The target is an intradiol ring-cleavage dioxygenases domain-containing protein from an unclassified Hydrococcus.

Target sequence: MPRHSVSLAAGVSIEPAIVGTRIILSGQVLYSNCQPITRTLLDFWHADDAGEYDTVGYRLRGHQFTDSKGCYFLETIVPGIYPGRTRHFHVKVKVPNRPILTTQLYFPGERRNRGDRFFMPELLMTVRDRIHTKKATFNFVVA

Starting nanobody, numbered sequentially along the chain: DVQLQASGGGSVQAGGSLRLSCVASQNVSNLSSMGWYRQVPGSQRERVALIRGSSATYAGSVEGRFTISRDNAKNSIYLQMNNLKPEDSAVYYCRAFRGTAYWGQGTQVTVSS

In silico complex, binder last:
Amino acid sequence: MPRHSVSLAAGVSIEPAIVGTRIILSGQVLYSNCQPITRTLLDFWHADDAGEYDTVGYRLRGHQFTDSKGCYFLETIVPGIYPGRTRHFHVKVKVPNRPILTTQLYFPGERRNRGDRFFMPELLMTVRDRIHTKKATFNFVVA
Amino acid sequence: DVQLQASGGGSVQAGGSLRLSCVASQNVSNLSSMGWYRQVPGSQRERVALIRGSSATYAGSVEGRFTISRDNAKNSIYLQMNNLKPEDSAVYYCRAFRGTAYWGQGTQVTVSS
Repeated sequence: MPRHSVSLAAGVSIEPAIVGTRIILSGQVLYSNCQPITRTLLDFWHADDAGEYDTVGYRLRGHQFTDSKGCYFLETIVPGIYPGRTRHFHVKVKVPNRPILTTQLYFPGERRNRGDRFFMPELLMTVRDRIHTKKATFNFVVA
Repeated sequence: DVQLQASGGGSVQAGGSLRLSCVASQNVSNLSSMGWYRQVPGSQRERVALIRGSSATYAGSVEGRFTISRDNAKNSIYLQMNNLKPEDSAVYYCRAFRGTAYWGQGTQVTVSS
């Protein structure tokens, strides 16, 4: 498990001057029957633009809960790549009364995806470019 | 707590060279990475070069022209900038990472046509 995370209404802890391409990740948490799951804890963390993790504070770490429609919304930066791994977000998903699911989300179009031992195509986000930010979507389906 | 002192900026004509230096207050061997970033007014600071161990990576716009290097004995990293272009004009910052990021004060590079 990563170090302590800070509860943020919109996502991870971001300094105003943090370097990186802005990205908005959103989606729903759903049961396998497509019913939305409210009050699911999503705990995100990832490397900075240079592929480094903050181990002293809470930069680029945070958690939130899904709303009444099972929706979540994360504002952060595109993580950098570090040796041995493709570009990714870390996420912990805690549905009430269910075990914690620890997983990662991956970016489309990364040549390192094929060689990354942890990569799964089912964990690819859909990513679209906008003028000043990227928009990503991903729905979590929990059995 | 890593303090960084950047130097070596100045004015040069296009096609010229400059070498930036950054001295760290701690042994550079204790840092997970060091790098150079640059910023023009009104724009976001961008990564130019990063050194991690013996491995260096570069922004595409400077690849082949800039070289980052490390001198452990002097607790320093350098950025050798060759074939400079007016687009390289910016304030250059060094960055070190040890659990979190630390930044030096900027040094101005101005490349005239």

All structures and outcomes here are computed rather than measured, with each effect drawn from a comparison of predicted interfaces.

## Candidate 1

Q: What happens when the starting nanobody, our first reference, gets lysine in place of Arg52 in CDR2 and aspartate in place of Phe97 in CDR3?

A: It is less likely to bind, by the model. Arg52 forms a salt bridge with target Glu52, hydrogen-bonds to the target's Ala50 backbone and rests against its Pro83, while Phe97 lies against target Glu52 and Tyr53. The candidate has no reliable placement, so its contacts are unknown.

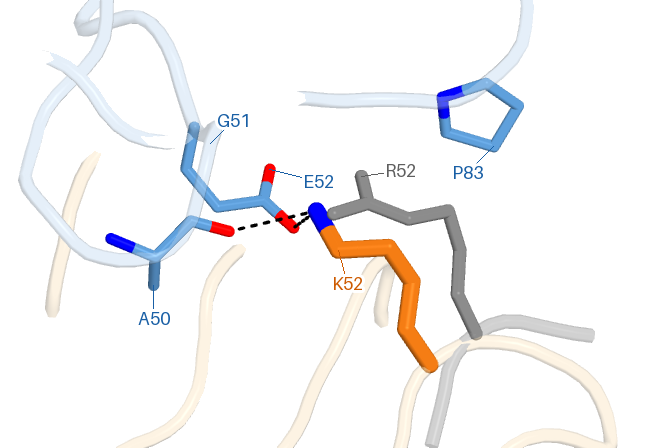
Lysine in place of Arg52, with the old side chain gray, the new one orange, and target Ala50, Gly51, Glu52 and Pro83 blue. Each close-up shows one of several predicted models, with close polar atoms joined by dashes; the text follows the consensus of the predictions, so the two can differ.

## Candidate 2

Q: What about threonine in place of Ser32 in CDR1, with tyrosine in place of Leu50 in CDR2?

A: The pair is expected to reduce affinity sharply. In the reference, Ser32 hydrogen-bonds to target Glu52 and Leu50 sits against target Ala50. Both replacements are bulkier and may crowd this target loop, though there is no dependable pose to confirm it.

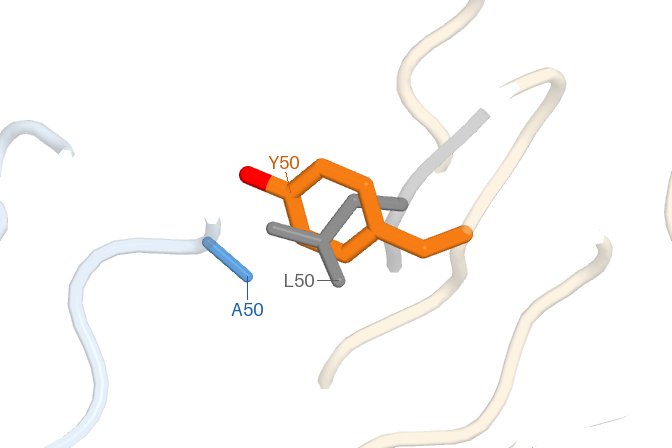
Tyrosine in place of Leu50, beside target Ala50.

## Candidate 3

Q: How does the binder fare with valine in place of Arg52 and, in CDR3, glycine in place of Arg95?

A: By the model, it is far less likely to bind. Arg52 pairs with target Glu52, and Arg95 with target Asp48. The new complex is uncertain, but neither replacement can form a salt bridge, a plausible handicap against so acidic a loop.

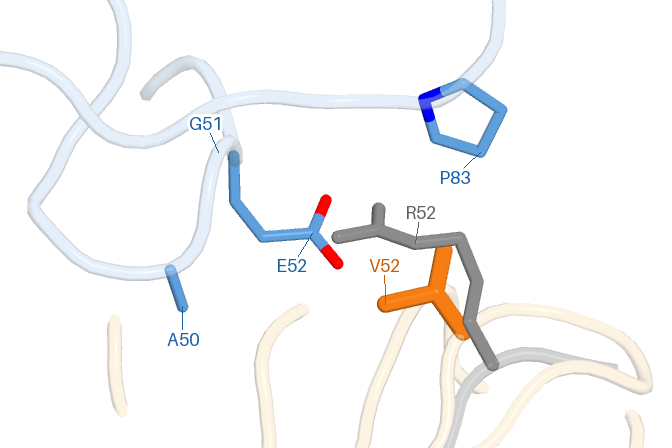
Valine in place of Arg52, laid onto the reference pose near target Ala50, Glu52 and Pro83.

## Candidate 4

Q: Suppose CDR3 carries leucine in place of Phe97 and serine in place of Thr100. What follows?

A: A large drop in affinity is expected. Phe97 touches target Glu52 and Tyr53, and Thr100 touches target Val56. The smaller side chains might cover these residues less well, but the model cannot place this candidate with confidence.

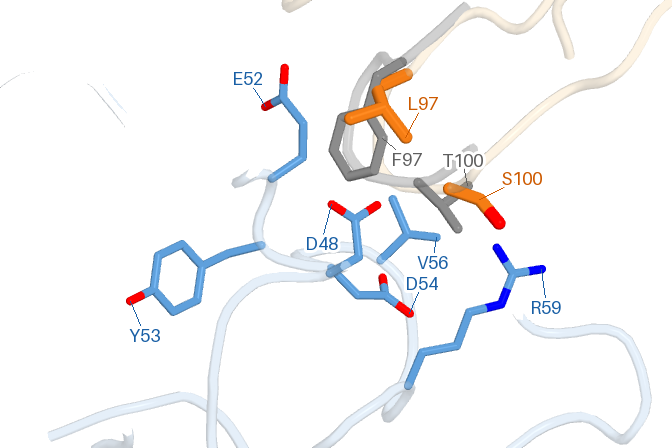
Leucine in place of Phe97 and serine in place of Thr100, overlaid on the reference pose near target Glu52, Tyr53 and Val56.

## Candidate 5

Q: And isoleucine in place of Leu50, with tryptophan in place of Phe97?

A: Binding becomes much less likely, by the model. The original residues meet target Ala50, Glu52 and Tyr53, and no trustworthy pose emerges for their replacements. Both positions remain hydrophobic, which suggests that shape matters at one or both.

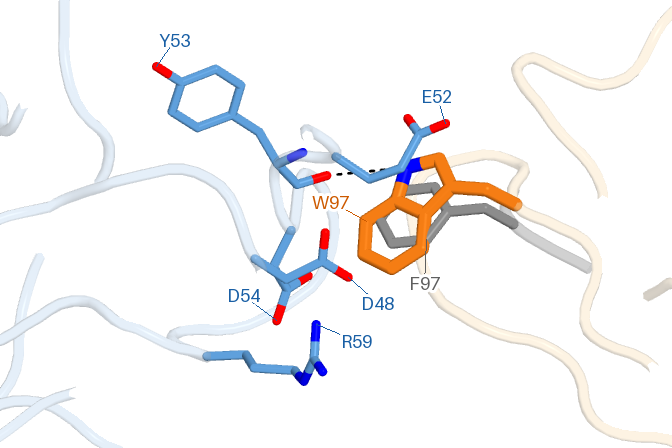
Tryptophan in place of Phe97, with target Asp48, Glu52, Tyr53 and Arg59.

## Candidate 6

Q: What comes of phenylalanine in place of Leu50 and lysine in place of Arg95?

A: These mutations are expected to reduce affinity. Phe50 still touches target Ala50, Lys95 bridges to target Asp49 as well as Asp48, and the binder's Gly99 backbone gains a hydrogen bond to target Thr55. However, Ser32 loses its hydrogen bond to target Glu52, and Arg52 leaves target Pro83. Those losses may outweigh the gains.

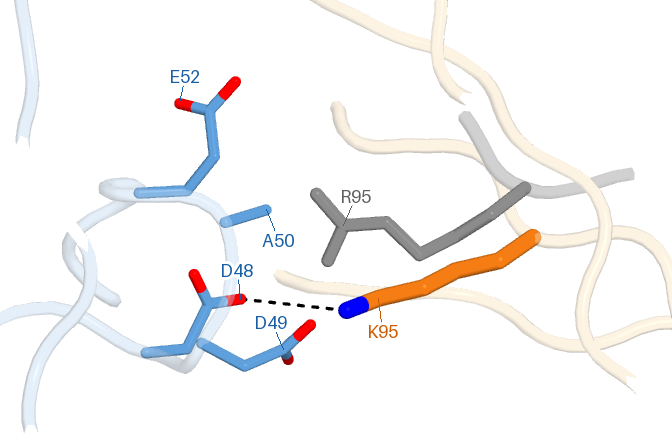
Lysine in place of Arg95, among target Asp48, Asp49, Ala50 and Glu52.

## Candidate 7

Q: What if the binder has asparagine in place of Arg52 and tyrosine in place of Arg98 in CDR3?

A: The model makes it far less likely to bind. Arg98 only grazes target Val56, whereas Arg52 holds a salt bridge to target Glu52. Removing two positive charges may weaken attraction to the acidic site, though the new arrangement is unresolved.

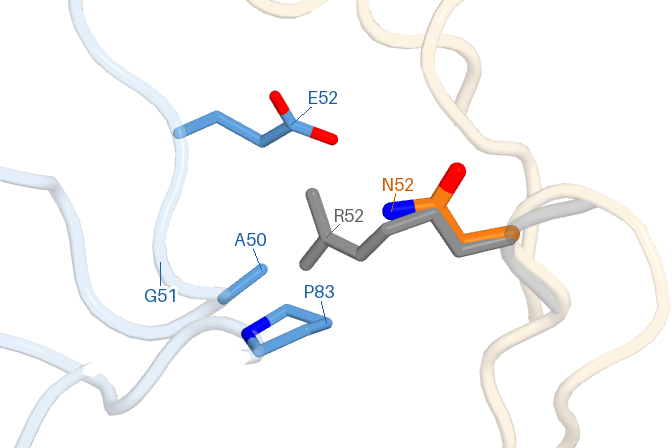
Asparagine in place of Arg52, laid onto the reference pose beside target Ala50, Glu52 and Pro83.

## Candidate 8

Q: How does lysine in place of Arg52 do alongside proline in place of Ala101 in CDR3?

A: This combination is expected to enhance affinity, and it becomes the reference. Lys52 keeps the salt bridge to target Glu52 and the hydrogen bond to the target's Ala50 backbone, but lacks the contact with target Pro83. Pro101 settles against target Arg59, which alanine hardly reaches. Binder Arg95 adds a salt bridge to target Asp49, while also nearing the positive Arg59.

Lysine apparently preserves the useful charge while proline adds packing, but their effects are not separated.

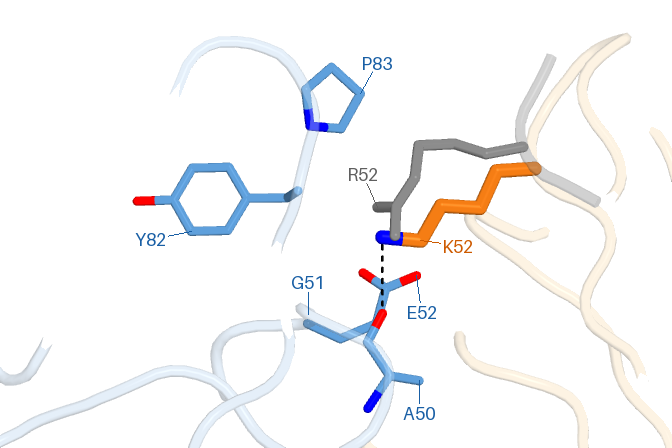
Lysine in place of Arg52, with target Ala50, Glu52, Tyr82 and Pro83.

## Candidate 9

Q: From this reference, what is the effect of aspartate in place of Ser32 and tryptophan in place of Arg95?

A: Predicted affinity falls steeply. Ser32 hydrogen-bonds to target Glu52, and Arg95 pairs with target Asp48 and Asp49. No credible pose is found, perhaps because the mutations add a negative charge and remove a positive one opposite these acids.

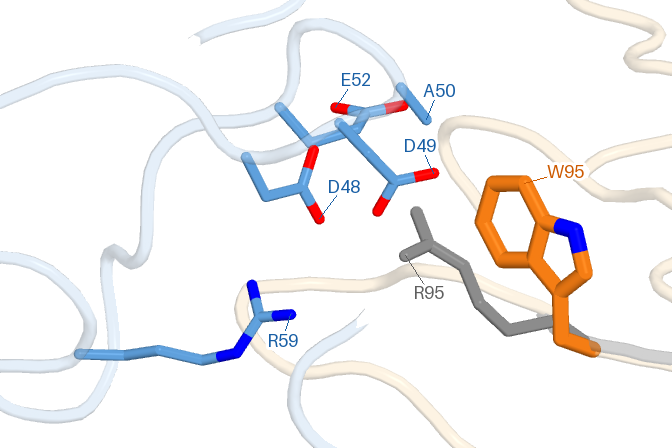
Tryptophan in place of Arg95, overlaid on the reference pose near target Asp48, Asp49 and Arg59.

## Candidate 10

Q: What do tryptophan in place of Ser55 in CDR2 and glutamine in place of Thr100 do?

A: They make binding more likely, by the model, and both are carried forward. Ser55 has no consistent partner, but Trp55 reaches target Pro83. Gln100 lies against target Val56, as threonine does. A broad aromatic ring suits the nonpolar ring of proline, so the added contact is a reasonable explanation, although glutamine may contribute.

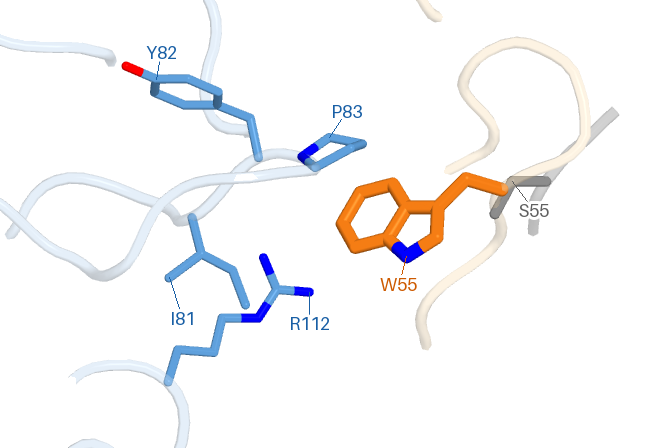
Tryptophan in place of Ser55, with target Ile81, Tyr82, Pro83 and Arg112.

## Candidate 11

Q: How about valine in place of Leu50 and leucine in place of Trp55?

A: They are expected to reduce affinity greatly. Val50 still meets target Ala50, and Leu55 touches target Ile81, Tyr82 and Pro83. Binder Ser33 and Lys52 even gain contacts. Against that, framework Arg47 loses its hydrogen bond to the target's Asp49 backbone and its contact with target Ala50. These mixed changes do not readily explain so large a drop.

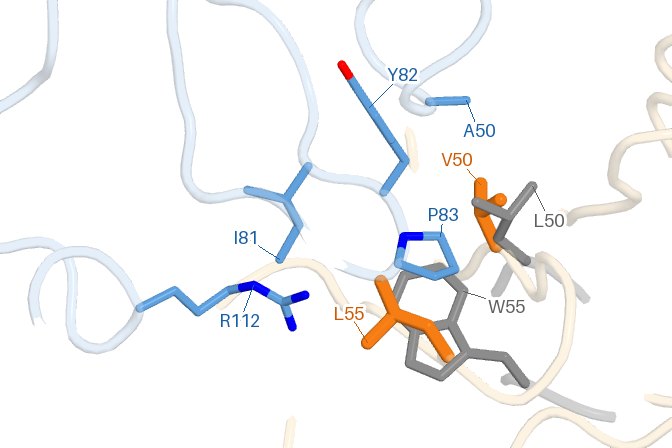
Leucine in place of Trp55 and valine in place of Leu50, with target Ala50, Ile81, Tyr82 and Pro83.

## Candidate 12

Q: Where do isoleucine in place of Lys52 and tyrosine in place of Arg95 leave the binder?

A: Far less likely to bind, by the model. In this reference, Lys52 bonds to target Glu52 and the target's Gly51 backbone, while Arg95 pairs with target Asp48 and Asp49. As in candidate 3, both positions become neutral and the pose is uncertain, again suggesting that their salt bridges matter.

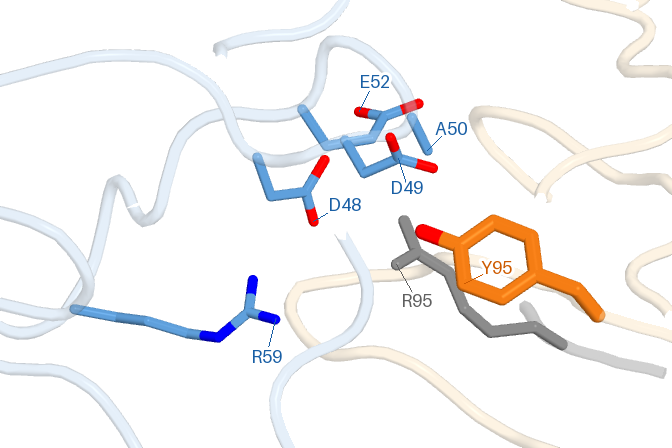
Tyrosine in place of Arg95, near target Asp48, Asp49, Ala50 and Arg59.

## Candidate 13

Q: What results from alanine in place of Ser33 in CDR1 and leucine in place of Phe97?

A: Affinity is expected to be much lower. Alanine lacks the hydroxyl with which Ser33 hydrogen-bonds to target Glu52, and leucine replaces the ring lying against target Glu52 and Tyr53. Either loss could matter, and the predicted complex is too uncertain to say more.

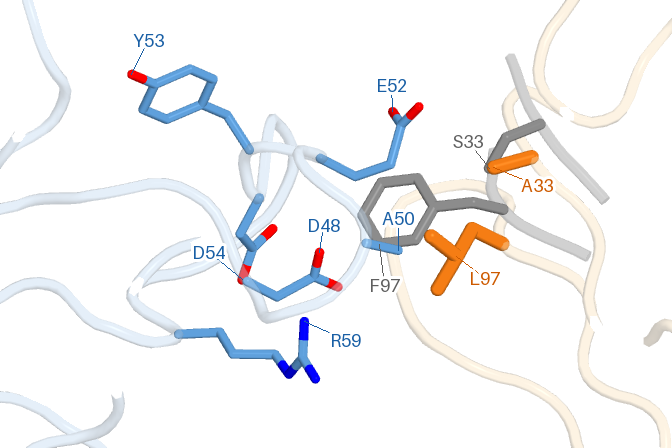
Leucine in place of Phe97 and alanine in place of Ser33, with target Asp48, Glu52 and Tyr53.

## Candidate 14

Q: What happens with serine in place of Asn30 in CDR1 and aspartate in place of Phe97?

A: The candidate is more likely to bind, by the model, and becomes the reference. Binder position 30 has no steady partner before or after. Asp97 touches target Glu52, but sits near the negative charges of both that residue and target Asp48. Binder Tyr37 gains packing against target Asp49, and Lys52 against target Pro83. Arg95 loses its bridge to Asp49 and moves away from target Arg59, while Arg47 leaves target Ala50 and nears target Arg87.

The contacts do not clearly explain the gain. Lys52 and Asp97 together fare worse in candidate 1, so the surrounding sequence seems to matter.

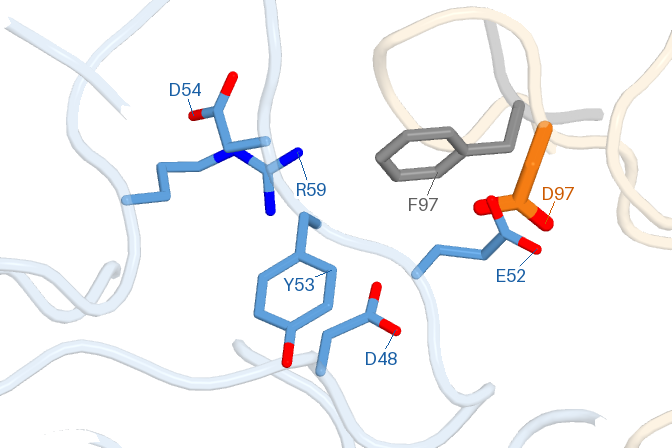
Aspartate in place of Phe97, among target Asp48, Glu52, Tyr53 and Arg59.

## Candidate 15

Q: Now take tyrosine in place of Arg95 and lysine in place of Asp97. Which way does it go?

A: The pair is expected to reduce affinity substantially. Tyr95 touches target Ala50, while Lys97 takes over the salt bridge to target Asp48 and hydrogen-bonds to the target's Tyr53 backbone. Yet binder Gly99, Gln100 and Pro101 lose their hold on target Thr55, Val56 and Arg59. The local charge match probably cannot repay the loss of this stretch of CDR3.

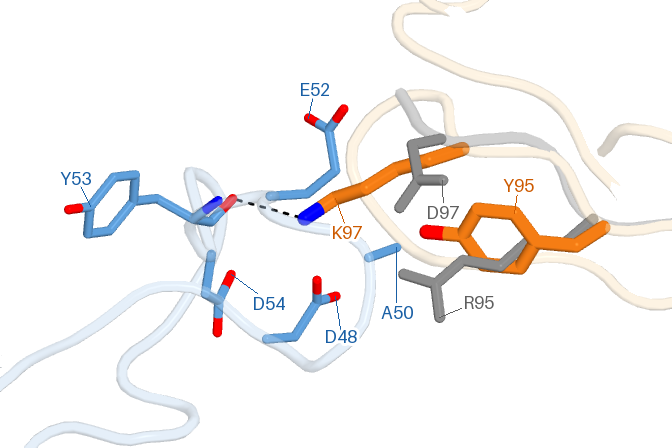
Lysine in place of Asp97 and tyrosine in place of Arg95, with target Asp48, Ala50, Glu52 and Tyr53.

## Candidate 16

Q: What of aspartate in place of Lys52 and arginine in place of Gly99?

A: By the model, binding is much less likely. Lys52 pairs with target Glu52, which aspartate would tend to repel. Gly99 makes a backbone-to-backbone hydrogen bond with target Thr55, and a side chain might disturb that geometry. Without a reliable pose, both reasons remain inferences.

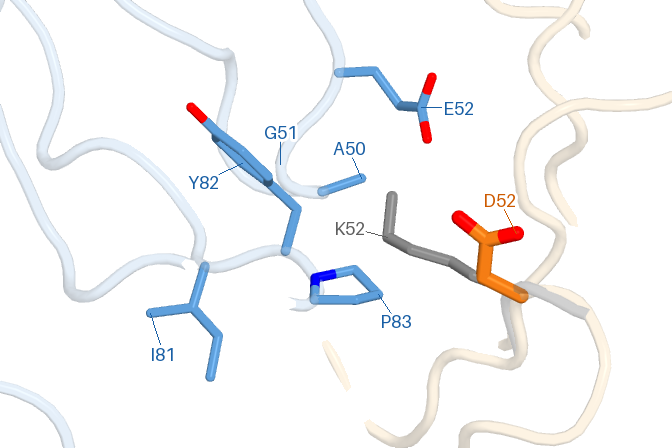
Aspartate in place of Lys52, laid onto the reference pose near target Ala50, Glu52, Tyr82 and Pro83.

## Candidate 17

Q: How does the binder respond to arginine in place of Leu50 and asparagine in place of Gly99?

A: Its expected affinity drops markedly. Leu50 rests on target Ala50 and Gly99 bonds to target Thr55, but their replacements cannot be placed reliably. A long, charged arginine may suit the small, nonpolar alanine poorly, and CDR3 may need glycine's flexibility.

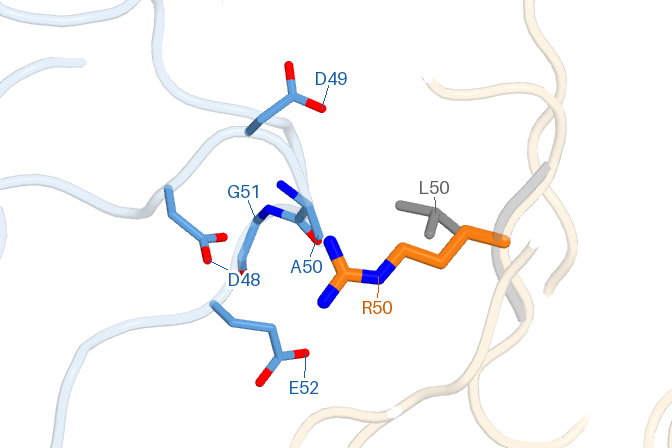
Arginine in place of Leu50, overlaid on the reference pose beside target Asp48, Asp49, Ala50 and Glu52.

## Candidate 18

Q: What do we get from tyrosine in place of Asp97 and aspartate in place of Pro101?

A: A candidate far less likely to bind, by the model. Tyr97 keeps contact with target Glu52 and hydrogen-bonds to the target's Tyr53 backbone. Asp101 trades proline's packing for a salt bridge with target Arg59, but lies near the negative target Asp48. Binder Lys52 gains a bond to the target's Gly51 backbone, though both it and binder Tyr37 lose packing. As in candidate 15, Gly99 parts from target Thr55, which may be the costlier change.

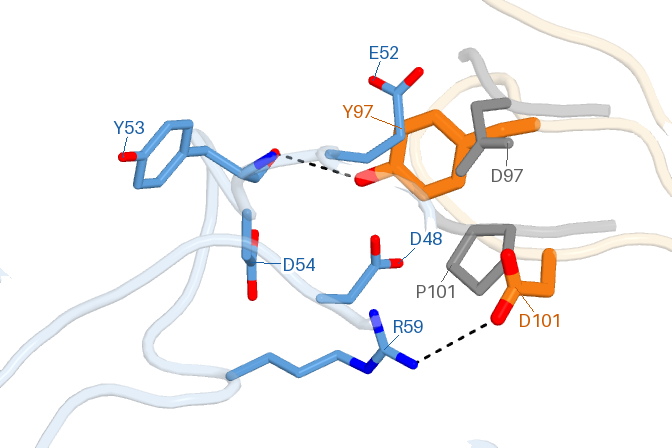
Tyrosine in place of Asp97 and aspartate in place of Pro101, with target Asp48, Glu52, Tyr53 and Arg59.

## What the predictions favor

The best design is candidate 14, which by the model is far more likely to bind than the starting nanobody. It carries Ser30, Lys52, Trp55, Asp97, Gln100 and Pro101.

Final sequence: DVQLQASGGGSVQAGGSLRLSCVASQNVSSLSSMGWYRQVPGSQRERVALIKGSWATYAGSVEGRFTISRDNAKNSIYLQMNNLKPEDSAVYYCRADRGQPYWGQGTQVTVSS

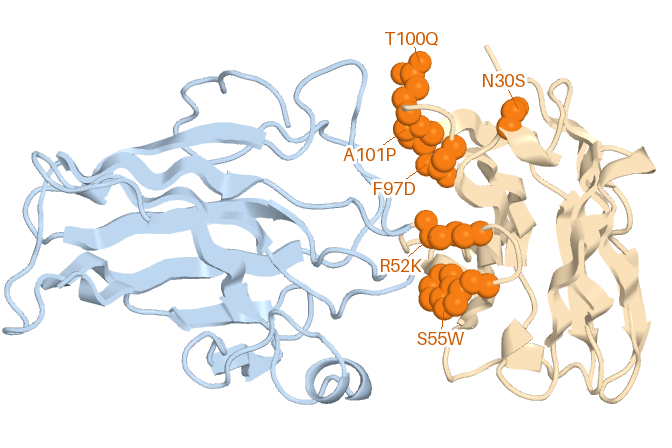
The whole final complex, with the target pale blue, the binder pale orange and side chains that differ from the start as orange spheres.

The predictions favor positive charges and hydrogen-bond donors around the target's acidic loop from Asp48 to Glu52. Binder Arg95 meets target Asp48, binder Arg47 and Tyr37 meet target Asp49, and binder Lys52, Ser32 and Ser33 converge on target Glu52.

Around these polar contacts they favor close packing. Leu50 fits against target Ala50, and framework Tyr37, Arg45 and Trp103 cover target Val19. The large ring of Trp55 spreads over target Ile81, Tyr82, Pro83 and Arg112. In CDR3, Gly99 bonds to the target's Thr55 backbone, while Gln100 and Pro101 lie against target Val56 and Arg59.

The predictions argue against neutral or acidic residues at binder position 52, and against replacing Arg95, Leu50 or Gly99, although every mutation is tested with a partner and single effects remain inferred. Binder position 97 accepts aspartate in the final setting despite its acidic neighbors, so charge matching alone is an incomplete guide. A new salt bridge is not favored when it comes with CDR3 losing its backbone bond to the target.